# Mutations in a minibinder against a putative pyridoxamine 5'-phosphate oxidase domain

The starting design is a helical minibinder of 79 residues, modelled against a pyridoxamine 5'-phosphate oxidase putative domain-containing protein from Alphaproteobacteria.

Target sequence: MALDDEKALSLVTAKRDALLQQAKTLQISTSSDSGDNIEWGVAPYIRRNNVFYIYVSELGGHVRFMLDKRPVLFSIIEDEKAATNIWARVRLKFTAEVSEIKRGGAEFNMLCDEIASHHGPVMTVIREFSDFHLFAINPNKGVIVTGFGSAFNVTGNDFRLESRLSSNG

Starting design: SSGMSEAERKRLRRMLKRLMRRLIKVFKRFVAAGGGKDPKKVEEMIDILLAIIALATDGSVTPTDEELKEFKKEAKKLA

Backbone model:
Amino acid sequence: MALDDEKALSLVTAKRDALLQQAKTLQISTSSDSGDNIEWGVAPYIRRNNVFYIYVSELGGHVRFMLDKRPVLFSIIEDEKAATNIWARVRLKFTAEVSEIKRGGAEFNMLCDEIASHHGPVMTVIREFSDFHLFAINPNKGVIVTGFGSAFNVTGNDFRLESRLSSNG
Amino acid sequence: SSGMSEAERKRLRRMLKRLMRRLIKVFKRFVAAGGGKDPKKVEEMIDILLAIIALATDGSVTPTDEELKEFKKEAKKLA
């Protein structure tokens, strides 16, 4: 049993938790089936049982590809003003699978309630608009940058540590 | 801009106009519930509706300055 793995996991967990407590939006990128059209968006999120959720309009250019279940990459990064070093902003990025939570069920309503509680009155207005969609974003493989020269490969929605990223030199 | 077709742009413009009309209906209900009596709450509600437009489009399609001006004018007339 490696003591360094326990310290690395503790660091990853602490930096993840601090980042997710501070950052209220995620960035998400996806593409058309051919790969010729790449879209990117920003959305407020909640995290529940280690899954990320966003509620977004079909007007967003990335949303049509998410409805087509295209693979996504999403990221969360600390605010520039909060960073002690602009070159080493704490951040995570993950490939993820997306799925739509259909309206008309208890899960949809419960998640909408939680989004409204977390993000306020905009959600109360839009939750009944049928051209908005609730997506579950389940992390697959990712990286968390925890500081200058400090980054880790992680997997799954619980950020299981796979390896430390280090320079080749 | 980008690789969006003319037909797709027209579709997004129609969807945007529908969204803006729905937001005016939301504002009507806010006024009917007594919200229009406080000028500060009126401005806060308009800011919420504008934020919804910005969030929903995420820059893919935007109202013109004239469309936003007319939207605000319609809302204030209802209050």

On the binder's first helix, L12, M15 and L19 gather around target L59, while L19, R22 and L23 meet target F129. Binder E8 and R22 form salt bridges with target R64 and D131, respectively. On the second helix, I48 and I52 cover a hydrophobic patch of target P121, V122, V125 and I126, and the following loop hydrogen-bonds to the target backbone.

Each candidate mutates the template, the best binder so far. All structures and outcomes here are computed predictions, plausible but untested by experiment.

## L to Y at position 55

Predicted affinity increases with L to Y at position 55, and this candidate becomes the template. On the second helix, leucine rests against target P44. Tyrosine also reaches target A43 and I126 and hydrogen-bonds to the backbone of the target's own Y55. The site seems to suit a broad ring with a polar tip.

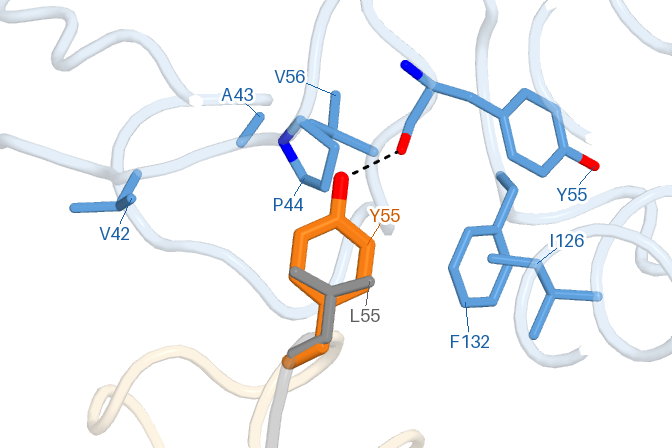
L (gray) to Y (orange) at position 55, with target residues including A43, P44, Y55 and I126 in blue. Each close-up shows one of several predicted models, with close polar atoms joined by dashes; a bond that most other predictions lack is treated as absent in the text.

## L to V at position 16 and I to E at position 52

With L to V at position 16 and I to E at position 52, predicted affinity is far lower. In the template, L16 only grazes target L59, whereas I52 lies against target V122, V125 and I126. Burying a charge there is the likely problem, but the candidate cannot be placed reliably and neither mutation is isolated.

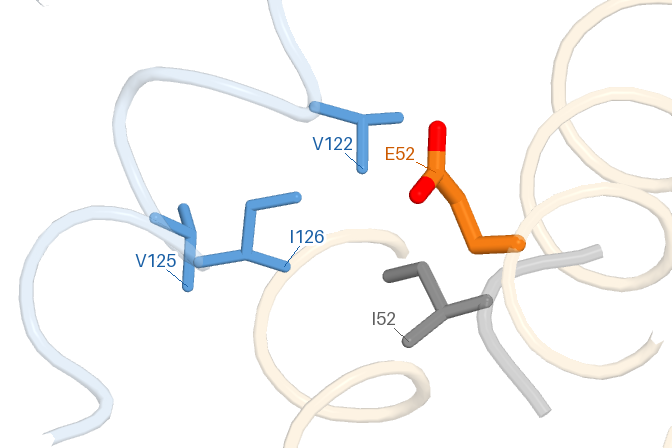
I to E at position 52, with target V122, V125 and I126.

## Y to S at position 55

Y to S at position 55 reduces predicted binding. Serine keeps a hydroxyl but makes no lasting target contact, presumably being too short to replace the ring's packing or its hydrogen bond.

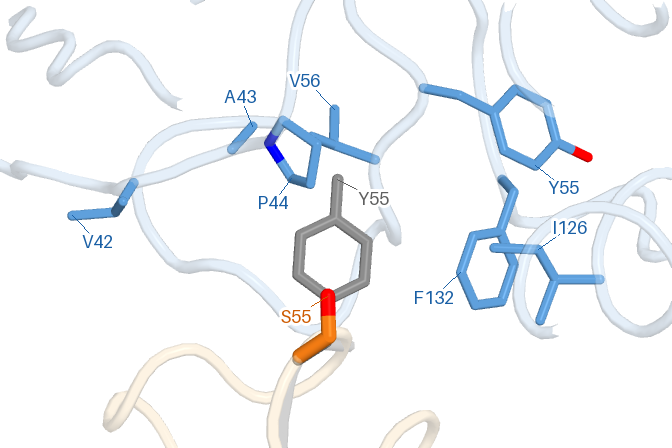
Y to S at position 55, with target A43, P44 and I126.

## L to K at position 16 and T to S at position 57

Predicted binding is essentially unchanged by L to K at position 16 with T to S at position 57. Both positions merely brush target L59, before and after. Binder R11 gains a salt bridge to target E58, perhaps offsetting losses such as the hydrogen bond from binder A56 to target G60.

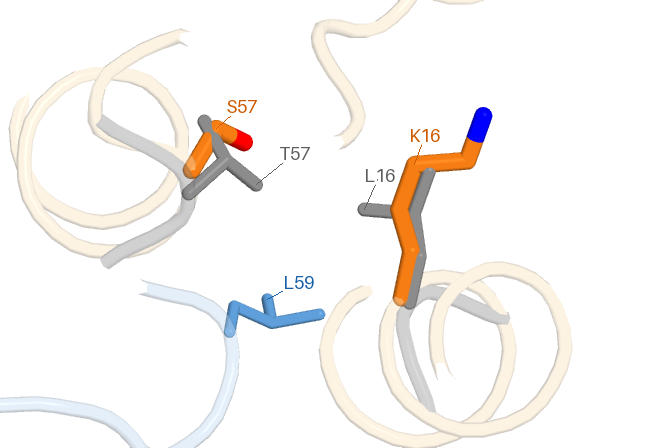
L to K at position 16 and T to S at position 57, with target L59.

## Y to W at position 55 and A to H at position 56

Combining Y to W at position 55 with A to H at position 56 sharply decreases predicted affinity. Tryptophan lies along target V42, A43 and P44, losing target I126 and tyrosine's hydrogen bond. Histidine adds contact with target S57 but loses the backbone bond to target G60. Two enlarged neighbours may crowd the site.

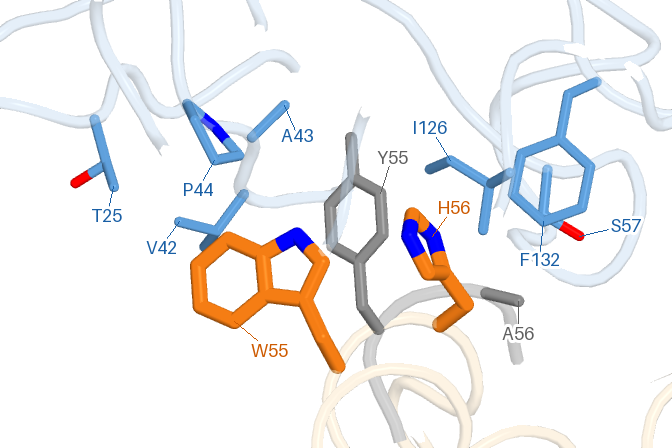
Y to W at position 55 and A to H at position 56, with target P44, S57 and F132.

## G to A at position 3

G to A at position 3 leaves predicted binding unchanged. Neither residue, in the binder's N-terminal loop, engages the target steadily.

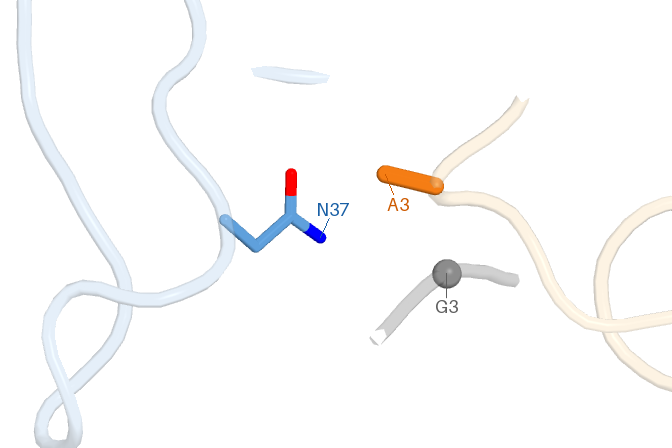
G to A at position 3, with target N37.

## V to E at position 26

After V to E at position 26, predicted affinity is about the same. This first-helix position keeps its contacts with target V125 and F129, possibly because glutamate's methylenes substitute for valine while its charge stays exposed.

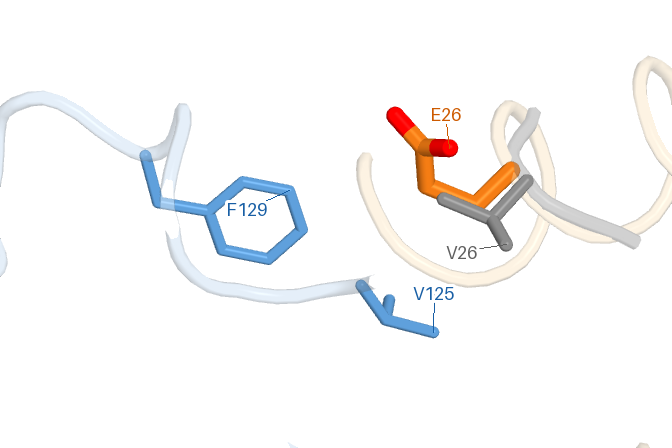
V to E at position 26, with target V125 and F129.

## D to T at position 58

Predicted affinity holds steady with D to T at position 58. In the template, this loop aspartate only skims target W40, G41, V42 and H62, so there is probably little to lose. Threonine sits just as loosely by target G60.

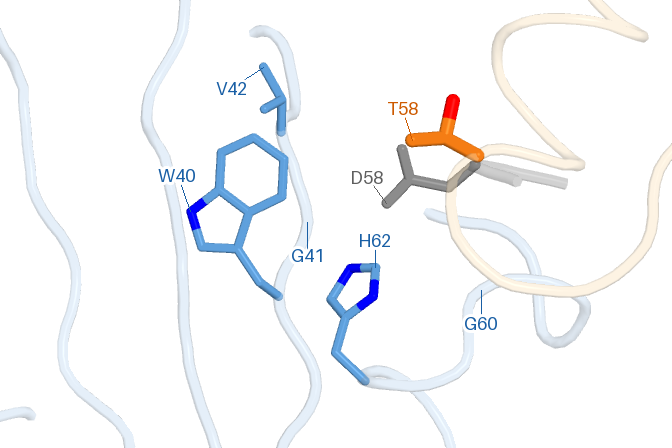
D to T at position 58, with target G41, V42 and G60.

## A to G at position 56

A to G at position 56 makes little difference to predicted binding. Removing the methyl group ends contact with target F132, but the hydrogen bond to target G60, which needs no side chain, survives.

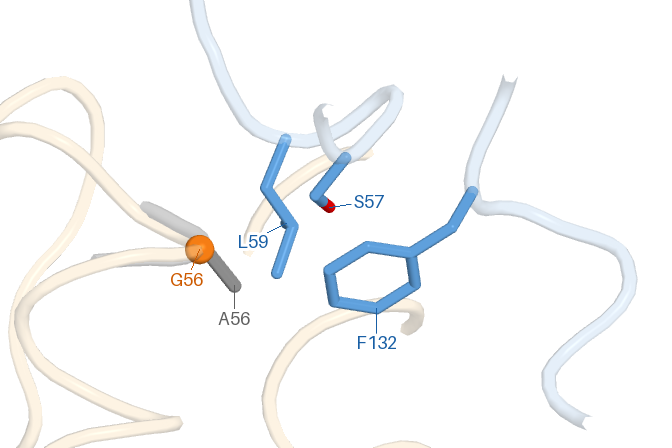
A to G at position 56, with target S57, L59 and F132.

## M to L at position 15 and Y to S at position 55

Predicted affinity is lower for M to L at position 15 with Y to S at position 55. Leucine retains target L59 but not E58, and serine again gives up tyrosine's contacts. The serine alone could account for the decrease.

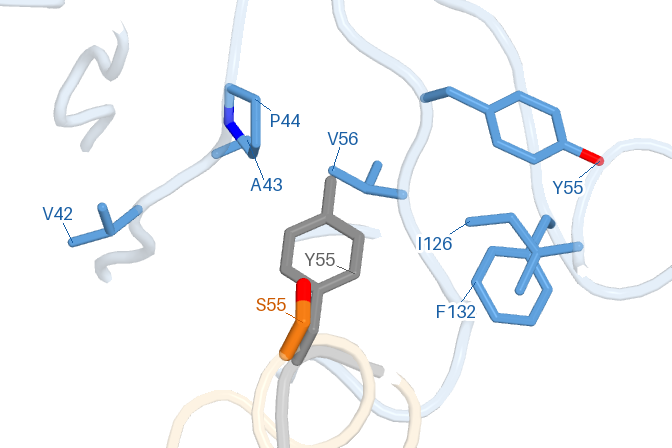
Y to S at position 55, with target A43, P44 and I126.

## T to Q at position 57

With T to Q at position 57, predicted binding is unchanged. At the end of the second helix, threonine lightly touches target L59 and G60, and the longer glutamine finds no new partner.

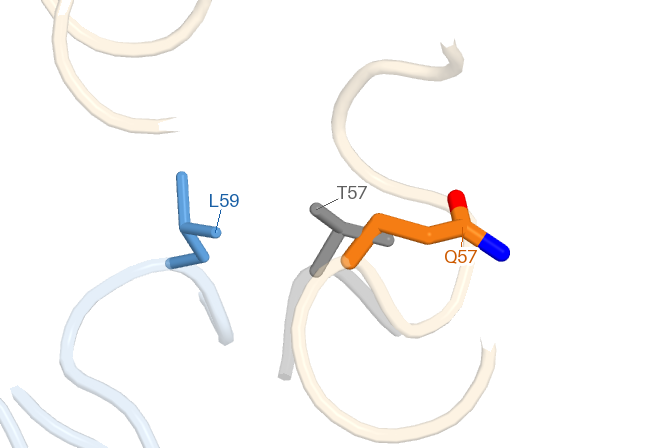
T to Q at position 57, with target L59.

## L to E at position 23

L to E at position 23 yields similar predicted affinity. Leucine's packing against target F129 dwindles to a glancing contact, which may be tolerable because binder L19, R22 and V26 still cover that ring.

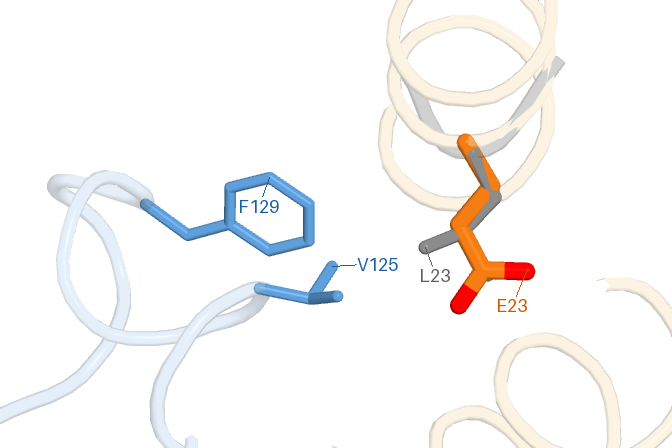
L to E at position 23, with target V125 and F129.

## Y to S at position 55 and S to G at position 60

Pairing Y to S at position 55 with S to G at position 60 reduces predicted binding. Tyrosine's contacts disappear, and the loop glycine lacks the hydrogen bond from binder S60 to the backbone of target L59. The decrease resembles that from the position 55 mutation alone.

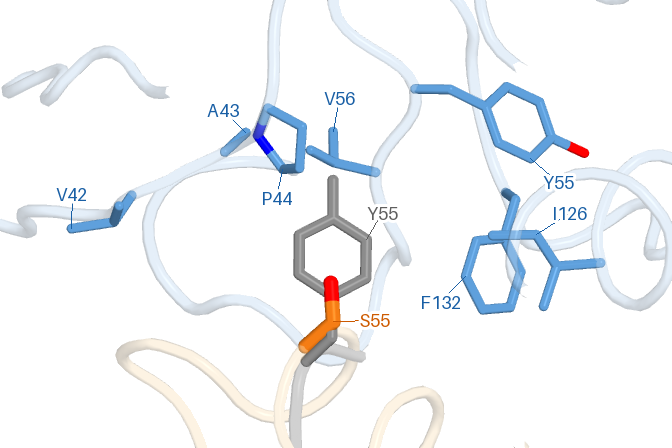
Y to S at position 55, with target A43, P44 and I126.

## Y to E at position 55

Predicted affinity decreases steeply with Y to E at position 55. Glutamate hardly reaches target V42 and P44 and loses tyrosine's hydrogen bond. It fares worse than serine, suggesting an added cost for placing charge in a largely nonpolar site.

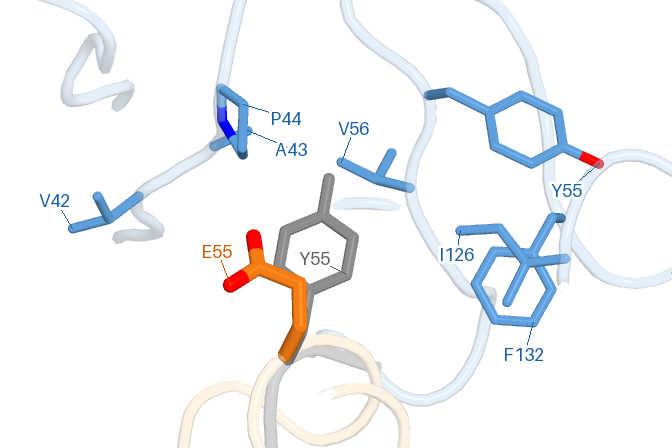
Y to E at position 55, with target V42, P44 and I126.

## L to I at position 16

L to I at position 16 leaves predicted affinity much as it was. Isoleucine sits more firmly against target L59, but binder L19 loses that contact, so the exchange may bring no net gain. Binder A56 and S60 also lose hydrogen bonds, without evident cost.

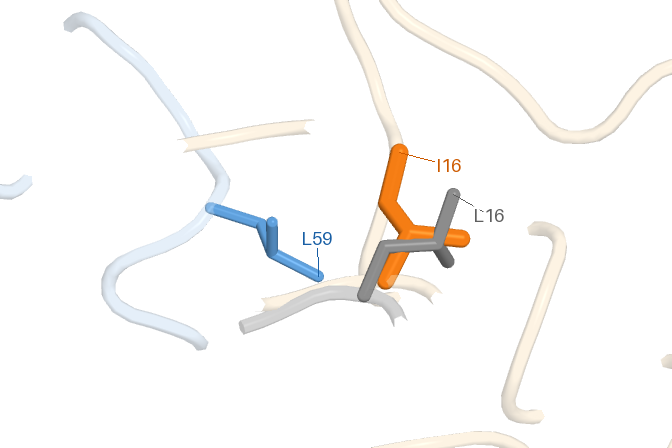
L to I at position 16, with target L59.

## T to S at position 57 and A to L at position 75

Predicted binding is improved by T to S at position 57 with A to L at position 75, and both enter the template. Serine, like threonine, only grazes target L59 and G60, while position 75 on the third helix has no stable target contact either way. Binder L16 replaces L19 against target L59, and binder S60 shifts its hydrogen bond from target L59 to G61. These contacts do not clearly explain the gain, and neither mutation can be credited alone.

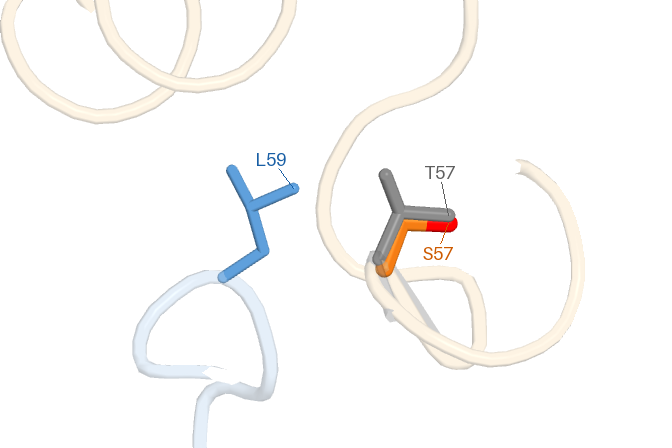
T to S at position 57, with target L59.

## I to L at position 24 and Y to S at position 55

With I to L at position 24 and Y to S at position 55, predicted affinity is lower than the new template's. Neither residue at position 24 holds the target, so the likelier cause is the lost tyrosine contacts. Binder A56 also releases target G60 and F132.

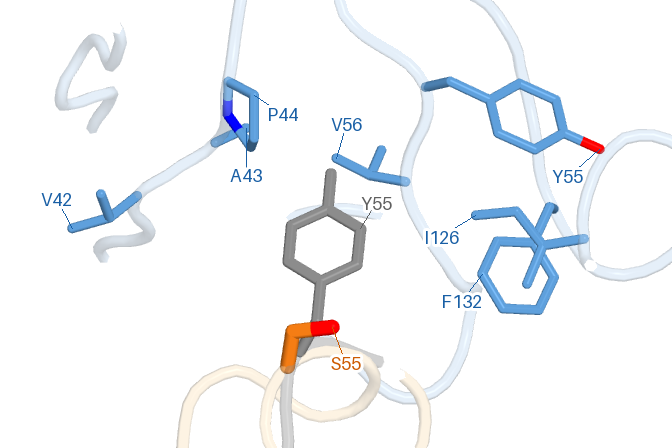
Y to S at position 55, with target A43, P44 and I126.

## A to V at position 56

Predicted binding is unchanged by A to V at position 56. Valine keeps the backbone bond to target G60 and the contact with target F132, and adds target S57 and L59. A modestly larger side chain apparently fits without helping.

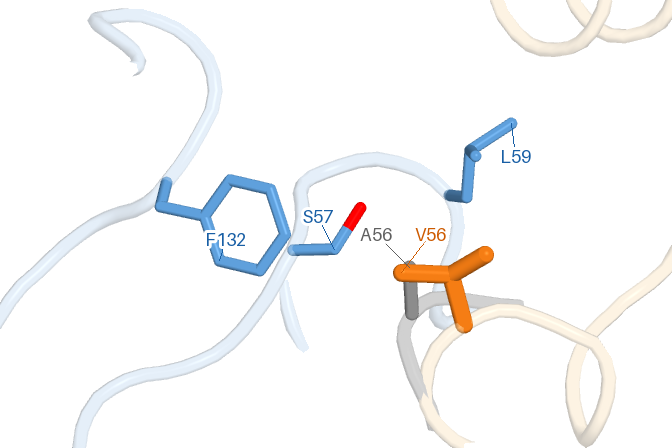
A to V at position 56, with target S57, L59 and F132.

## The final design and what the target wants

The best design carries L to Y at position 55, T to S at position 57 and A to L at position 75. Its modelled interface is confident, and its predicted affinity is far higher than the starting design's.

Final design: SSGMSEAERKRLRRMLKRLMRRLIKVFKRFVAAGGGKDPKKVEEMIDILLAIIAYASDGSVTPTDEELKEFKKELKKLA

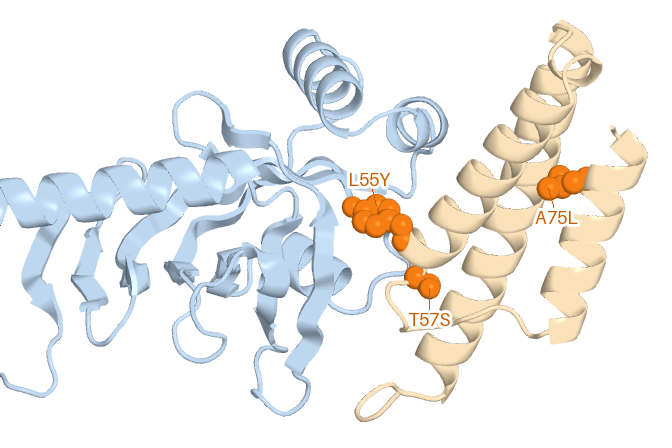
The final complex, with the target pale blue, the binder pale orange and mutated side chains as orange spheres.

The predictions most clearly favor tyrosine at binder position 55, where it meets target A43, P44 and I126 and bonds to the backbone of target Y55. Leucine does less well, as do serine and especially glutamate. Binder S57 and L75 are favored as a pair, for unclear reasons.

The modelled interface also rests on aliphatic side chains at binder positions 48 and 52, nonpolar first-helix contacts around target L59 and F129, and salt bridges from binder E8 and R22, though most of these are not tested individually. Binder position 56 accepts glycine, alanine or valine, and positions 23 and 26 each tolerate glutamate. The predictions argue against removing the tyrosine and, on the evidence of paired mutations only, against a charge at position 52 or enlarging positions 55 and 56 together.